The target is D,D-heptose 1,7-bisphosphate phosphatase from unclassified Elusimicrobiota.

Target sequence: MKPAVFLDRDGTINHNRPGAYLTHPRNLKLYADAFKALRLIAGLGYQLIVVSNQSGVGRGFMTLARSKAINNKLVSGLRAKGIALDGVYFCPHKPEDKCRCRKPGRGLADEALRHHAIDLRRSLVIGDKVSDMELADALGVRAVFLKSGEGKGQLKKYPEKLKNRVVKTGILAAARWLKNNL

Starting minibinder: SSGLSDEEAREEILRHIKIMEEEFAEVERKVKEKIKKDPDLKKAFLGLKDLLETIIRMGKEGLKNPAKFIKIAREDFEIFKELVRDLLEYAEQ

Predicted starting complex, target first:
């Protein structure tokens, strides 16, 4: 079994303005260093599992099909650069729906565990939101918090929740940290 | 434009679904043997299949209010066609 990195999407792999939804595949823009970071993480023997909250669907800013199309575009764009995502999972619900899949709930990660042979004990979560850190706690795994995307705002709003977390500027810094902290 | 009647919108939704099903059947034929040898192409193919099934399900539900639905969904039909072309280009490499 191989370990996995459970990755947030928006603000971790691709640009997104805080408080905005990515609603069209043509607007999917990866961070310039995302390819190098994901290649490094995979080269360390980790599976790449995307788990994201996409409440724009439940709130009516985009269709379920649109959200899936954005993920299809992400998969194809990464594959064109020789990077295979092992799984892509998302929650389409708004917070008021009280579903089991929305992070910090572990429903998306549990679905990945059913479909992939994952060594959870060696796995970790990387994301730019407190909900990603709380997901890691629910799974009993390490986490890396990113200052990209919403991360700087999250640090200002929730300093106590983030005070003991590994904090990096972005996904490539997180990948390099992982290389040095296997 | 003046907008579509419900019957015109219903016909447009069903026409797009038929076109997308035909396009996907062509994709399936073209990649059938390649996906046996390329797990990453297989994942991309299954992702496109899931997208098609999602659009069809939404389209069937959208027939309850077709004029409203088609306004939201036209771009989704075009995006699917673009993703079909992307997959075929990858498969031809």

All structures and effects described here are computed predictions, and none has been confirmed by experiment.

## Step 1: I72W/E75D

The binder's Ile72 grazes target Thr63 and Arg66, while its Glu75 hydrogen-bonds to His24, rests against Arg66 and forms a salt bridge with Arg26. What does I72W/E75D do?

Predicted affinity is far lower, so the starting design remains the current lead. Tryptophan lies against target Gly60, Met62 and Thr63, but the shorter aspartate only brushes Arg66. Losing the glutamate's polar contacts may be the cause, though neither mutation is tested alone.

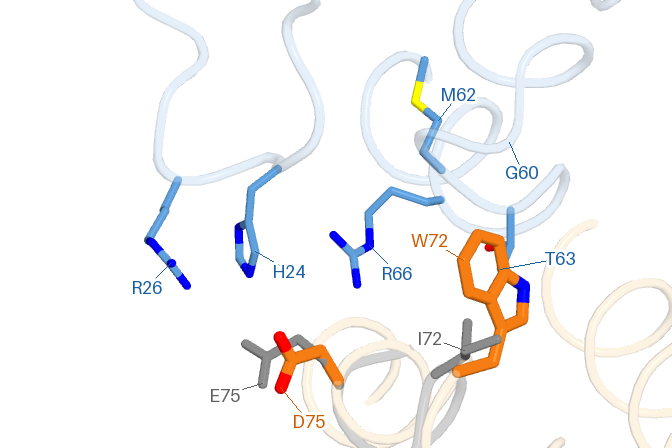
I72W/E75D, with old side chains gray, new ones orange and target residues, including His24, Arg26 and Thr63, blue. These views use one predicted model apiece and draw its polar contacts as dashes; the text follows the consensus of the predictions, so the two can differ.

## Step 2: M58Q/I79H

Binder Met58 sits against target Thr63 and Ala65, and binder Ile79 against His24, Pro25 and Arg66. How does M58Q/I79H fare?

It scores far below the current lead. The model cannot place this variant reliably; making two nonpolar contacts polar could be responsible, but their shares are unknown.

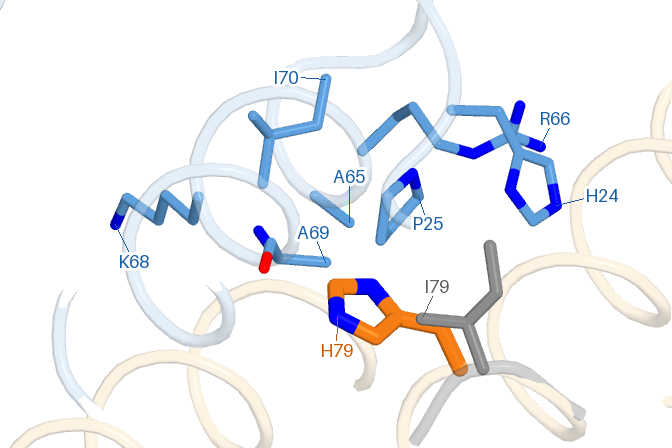
I79H overlaid on the earlier complex, near target His24, Pro25 and Arg66.

## Step 3: D40F/K43R

On the binder's second helix, Asp40 leans on target Arg79, and Lys43 just reaches target Leu85 and Asp86. What follows from D40F/K43R?

The predicted effect is positive, and both mutations are carried forward. Phenylalanine contacts target Arg79 and Ala84, arginine forms a salt bridge with target Asp86, and binder Glu75 gains one with target Arg66. The broader packing, the charge pairs or both may help.

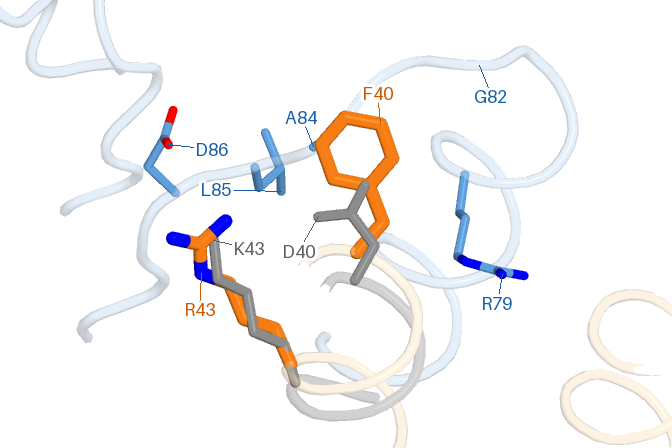
D40F/K43R beside target Arg79, Ala84 and Asp86.

## Step 4: A44G

Binder Ala44 lightly touches target Asn72, Val75 and Arg79. What happens when A44G removes its methyl group?

Predicted affinity is higher, making this the current lead. Glycine keeps the same faint contacts, while binder Asp86 gains a hydrogen bond to target Ser76. The helices may settle differently, but the local contacts do not explain the gain.

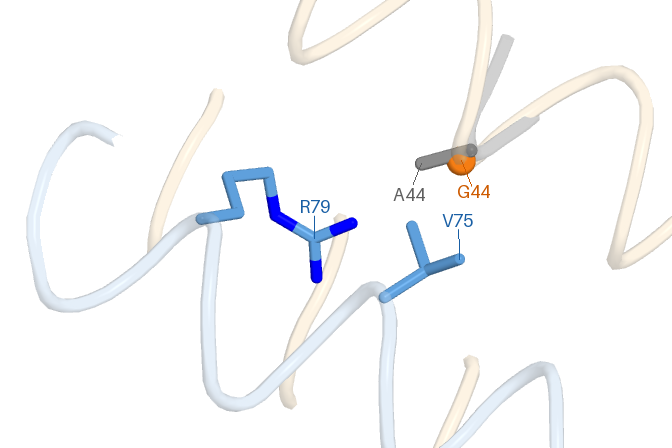
A44G next to target Val75 and Arg79.

## Step 5: D50N

The binder's Asp50 lies against target Lys68 in a salt bridge. What is the effect of D50N?

By the model, the variant is much less likely to bind, and its placement is uncertain. Asparagine is similar in size but neutral, which suggests that the charge matters here.

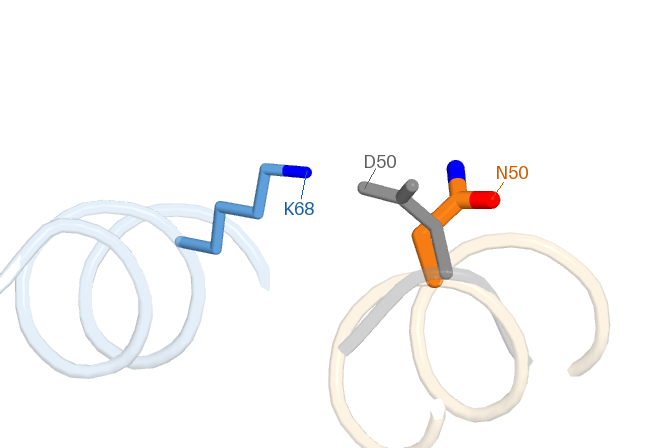
D50N superimposed on the earlier complex, with target Lys68.

## Step 6: K42R/G47S

Binder Lys42 has no consistent target partner, whereas binder Gly47 hydrogen-bonds through its backbone to target Asn72. Where does K42R/G47S rank?

It scores far below the current lead, with no dependable bound arrangement. A serine side chain might crowd the close approach to Asn72, although K42R cannot be ruled out.

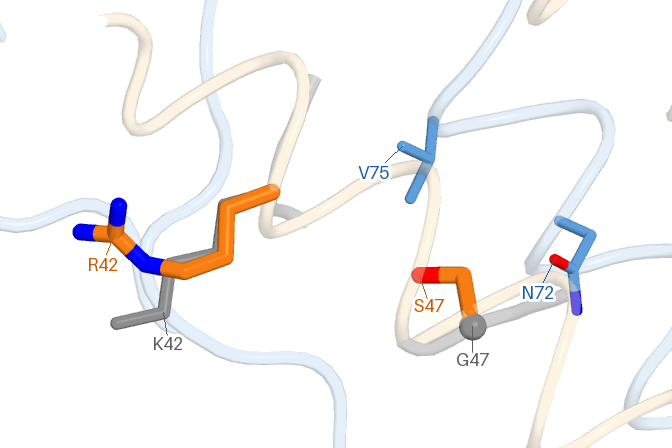
K42R/G47S laid over the earlier complex, with target Asn72 and Val75.

## Step 7: R43M

In the current lead, Arg43 rests on target Val75 and hydrogen-bonds to the backbone of target Asp86. What does R43M change?

The predicted effect is strongly negative. Methionine contacts target Val75, Leu85 and Gly87 but cannot donate that hydrogen bond. The binder also loses the links from its Asp76 to Arg66, its Asp86 to Ser76 and its Leu51 to Lys68. Nonpolar packing seems a poor substitute for arginine's polar anchor.

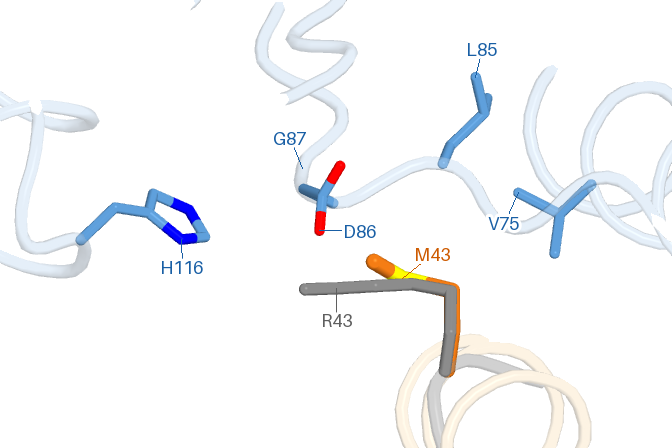
R43M among target Val75, Leu85, Asp86 and Gly87.

## Step 8: M58E

Binder Met58, late in the second helix, contacts target Thr63 and Ala65. How does M58E compare?

It scores above the current lead and replaces it. Glutamate still touches Ala65 and adds hydrogen bonds to the backbone of target Leu64 and Ala65. These residues begin a helix, where free backbone NH groups probably welcome a carboxylate.

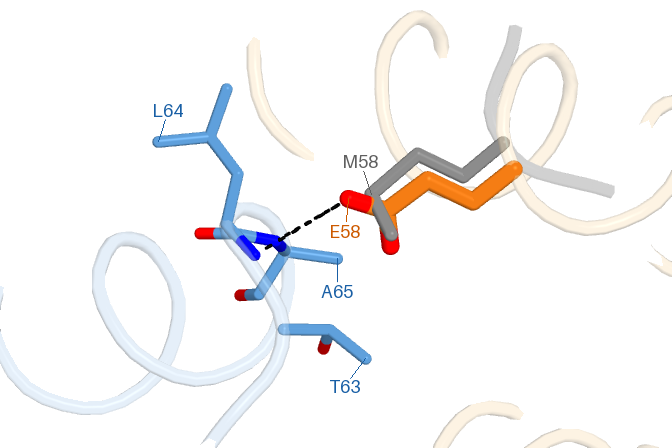
M58E with target Thr63, Leu64 and Ala65.

## Step 9: R57W

The binder's Arg57 puts a positive charge near the target's likewise positive Lys68. Does R57W make a difference?

Predicted affinity is about the same, and the mutation is not kept. Tryptophan finds no lasting target contact, and the repulsion it removes may have been minor.

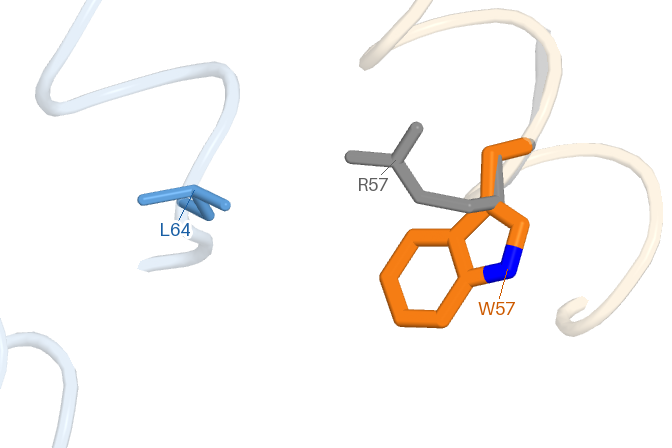
R57W shown with target Leu64.

## Step 10: I79N

On the binder's third helix, Ile79 nestles against target His24, Pro25 and Arg66. What comes of I79N?

The model finds binding much less likely. Asparagine hydrogen-bonds to His24 but leaves the other two, and the binder shifts, losing contacts at its Phe40 and Leu48. This patch appears to prefer a nonpolar side chain, which would also fit the result for M58Q/I79H.

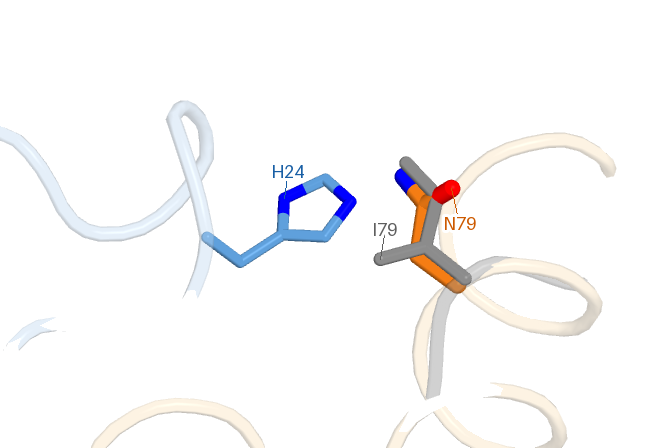
I79N near target His24, with the old binder aligned to the new placement.

## Step 11: E82L

Binder Glu82 forms a salt bridge with target Lys73. How does the design respond to E82L?

Its predicted affinity is much lower. Leucine merely skims Lys73, and binder Arg43 loses its hydrogen bond to the backbone of target Asp86. The missing charge pair is the likeliest cause.

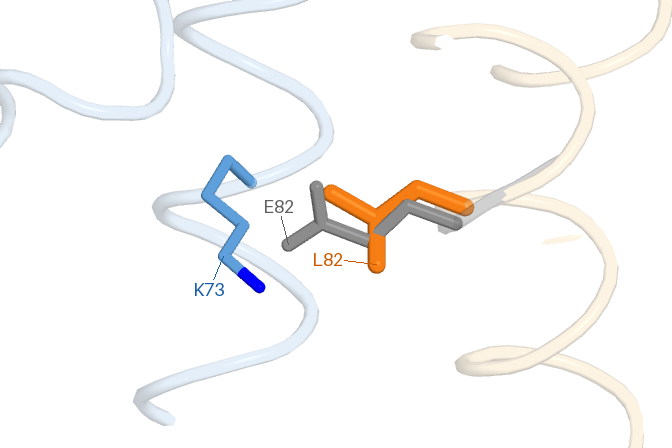
E82L beside target Lys73.

## Step 12: T54F

Binder Thr54 fits against target Leu64, Ala65 and Lys68, hydrogen-bonding to the lysine. What does T54F bring?

It has a large negative predicted effect. The binder moves, the ring meets target His24 instead, and binder Arg43 lets go of the backbone of target Asp86. The original site probably lacks room for phenylalanine, which also has no hydroxyl to offer.

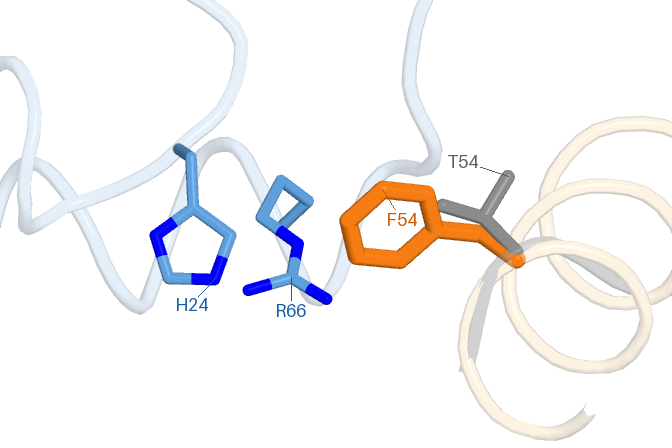
T54F with target His24 and Arg66, the old binder overlaid on the new placement.

## Step 13: D86Q

The binder's own Asp86 pairs with the charge of target Lys73 and hydrogen-bonds to target Ser76. What about D86Q?

This variant scores far below the current lead. It docks differently, leaving glutamine in faint contact with target Gly60 through Thr63 and Arg66. The acid may help hold the third helix in register.

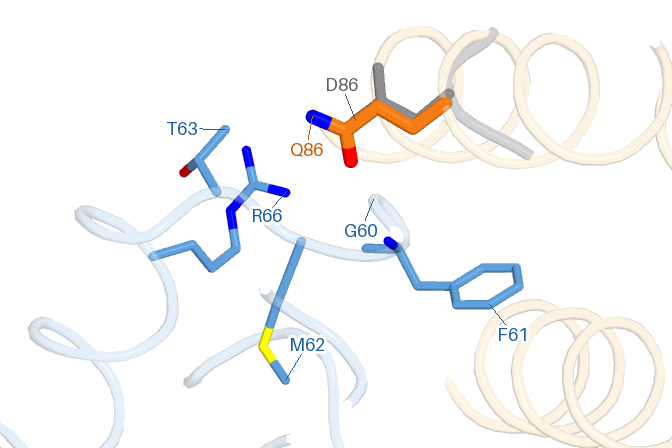
D86Q near target Gly60 through Thr63 and Arg66, with the old binder fitted to the new placement.

## Step 14: L87Q

Binder Leu87 makes only glancing contact with target Arg79. How does L87Q score?

It comes out roughly level with the current lead, so leucine stays. Glutamine gains a hydrogen bond to Arg79, perhaps worth little because water can satisfy both groups just as well.

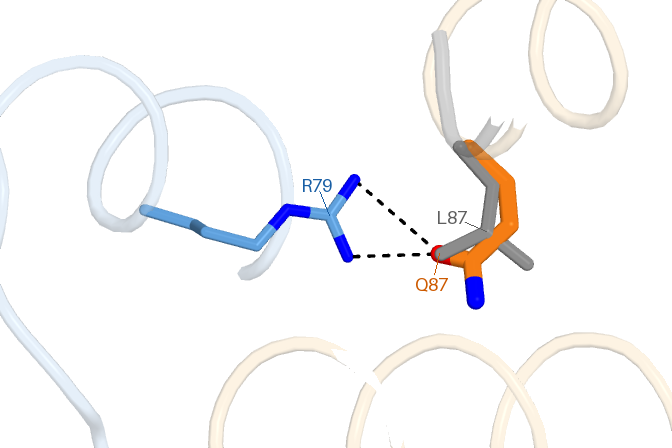
L87Q next to target Arg79.

## Step 15: I55M/D76Q

Binder Ile55 brushes target Ala65, and binder Asp76 forms a salt bridge with target Arg66. What is predicted for I55M/D76Q?

Predicted affinity is far lower, and the model settles on no clear complex. Neutralizing the aspartate is a plausible cause, but its effect cannot be separated from that of I55M.

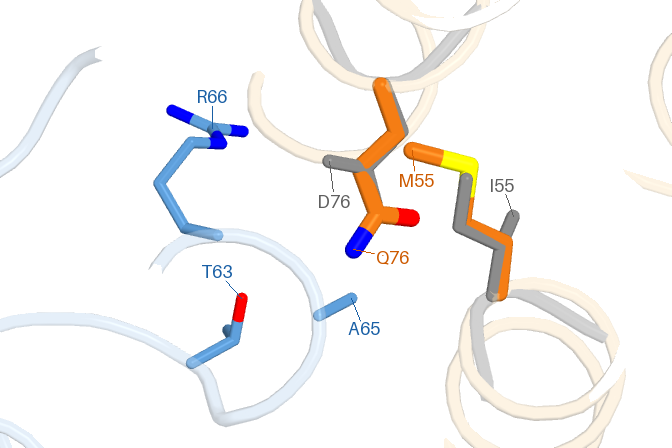
I55M/D76Q overlaid on the earlier complex, with target Thr63, Ala65 and Arg66.

## Step 16: L83M

The binder's Leu83 lies against target Asn72 and Lys73. Does L83M alter the picture?

The predicted effect is essentially neutral, and the current lead stands. Methionine keeps both partners and adds target Pro25 and Ala69, while binder Leu48, Leu51 and Glu58 give up contacts. The gains and losses may cancel.

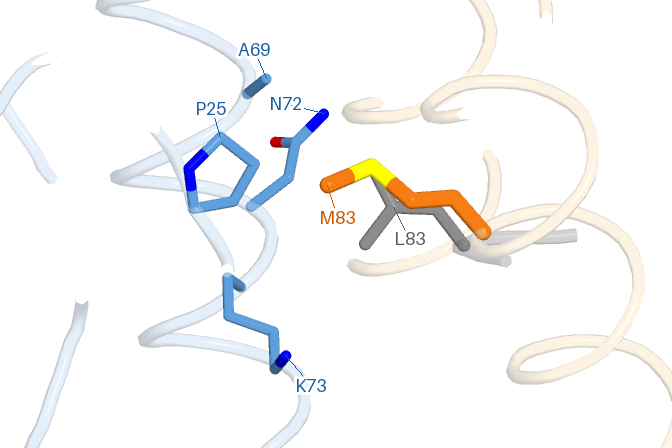
L83M among target Pro25, Ala69, Asn72 and Lys73.

## Step 17: L83R

What if that same binder leucine, resting on target Asn72 and Lys73, takes the mutation L83R?

Binding becomes far less likely by the model, which gives no trustworthy placement. Since leucine and methionine are both tolerated, the trouble may be burying a long, positive side chain beside Lys73.

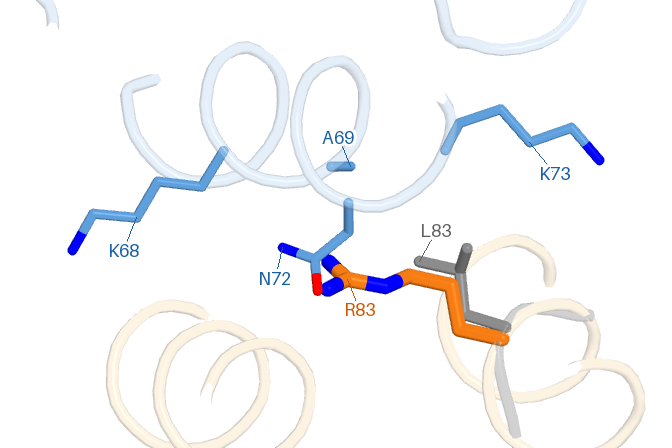
L83R superimposed on the earlier complex, near target Lys68, Ala69, Asn72 and Lys73.

## What does this target want from a binder?

The best design carries D40F/K43R/A44G/M58E. It scores far above the start, and its interface is predicted with confidence.

Final sequence: SSGLSDEEAREEILRHIKIMEEEFAEVERKVKEKIKKDPFLKRGFLGLKDLLETIIREGKEGLKNPAKFIKIAREDFEIFKELVRDLLEYAEQ

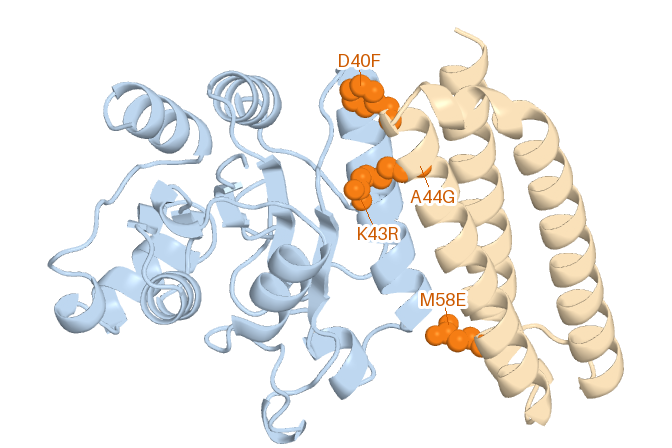
The final complex, with the target pale blue, the binder pale orange and side chains that differ from the start as orange spheres.

The predictions favor acidic binder residues facing the target's basic helix: Asp50 for Lys68, Glu82 and Asp86 for Lys73 and, less certainly, Glu75 and Asp76 for Arg66. They also favor side chains that hydrogen-bond to exposed target backbone, as binder Arg43 and Glu58 do.

Between these polar anchors, the preferred binder has nonpolar Ile79, leucine or methionine at 83, a compact Thr54 and glycine at 44 and probably 47. Its Phe40 extends the packing toward target Ala84, though that mutation is never tested alone. The mutations tried at binder positions 57 and 87 make little difference.

The predictions argue against neutralizing the binder's paired acids, trading Arg43 for a nonpolar residue, adding bulk at 54, or placing a polar side chain at 79 or a positive one at 83.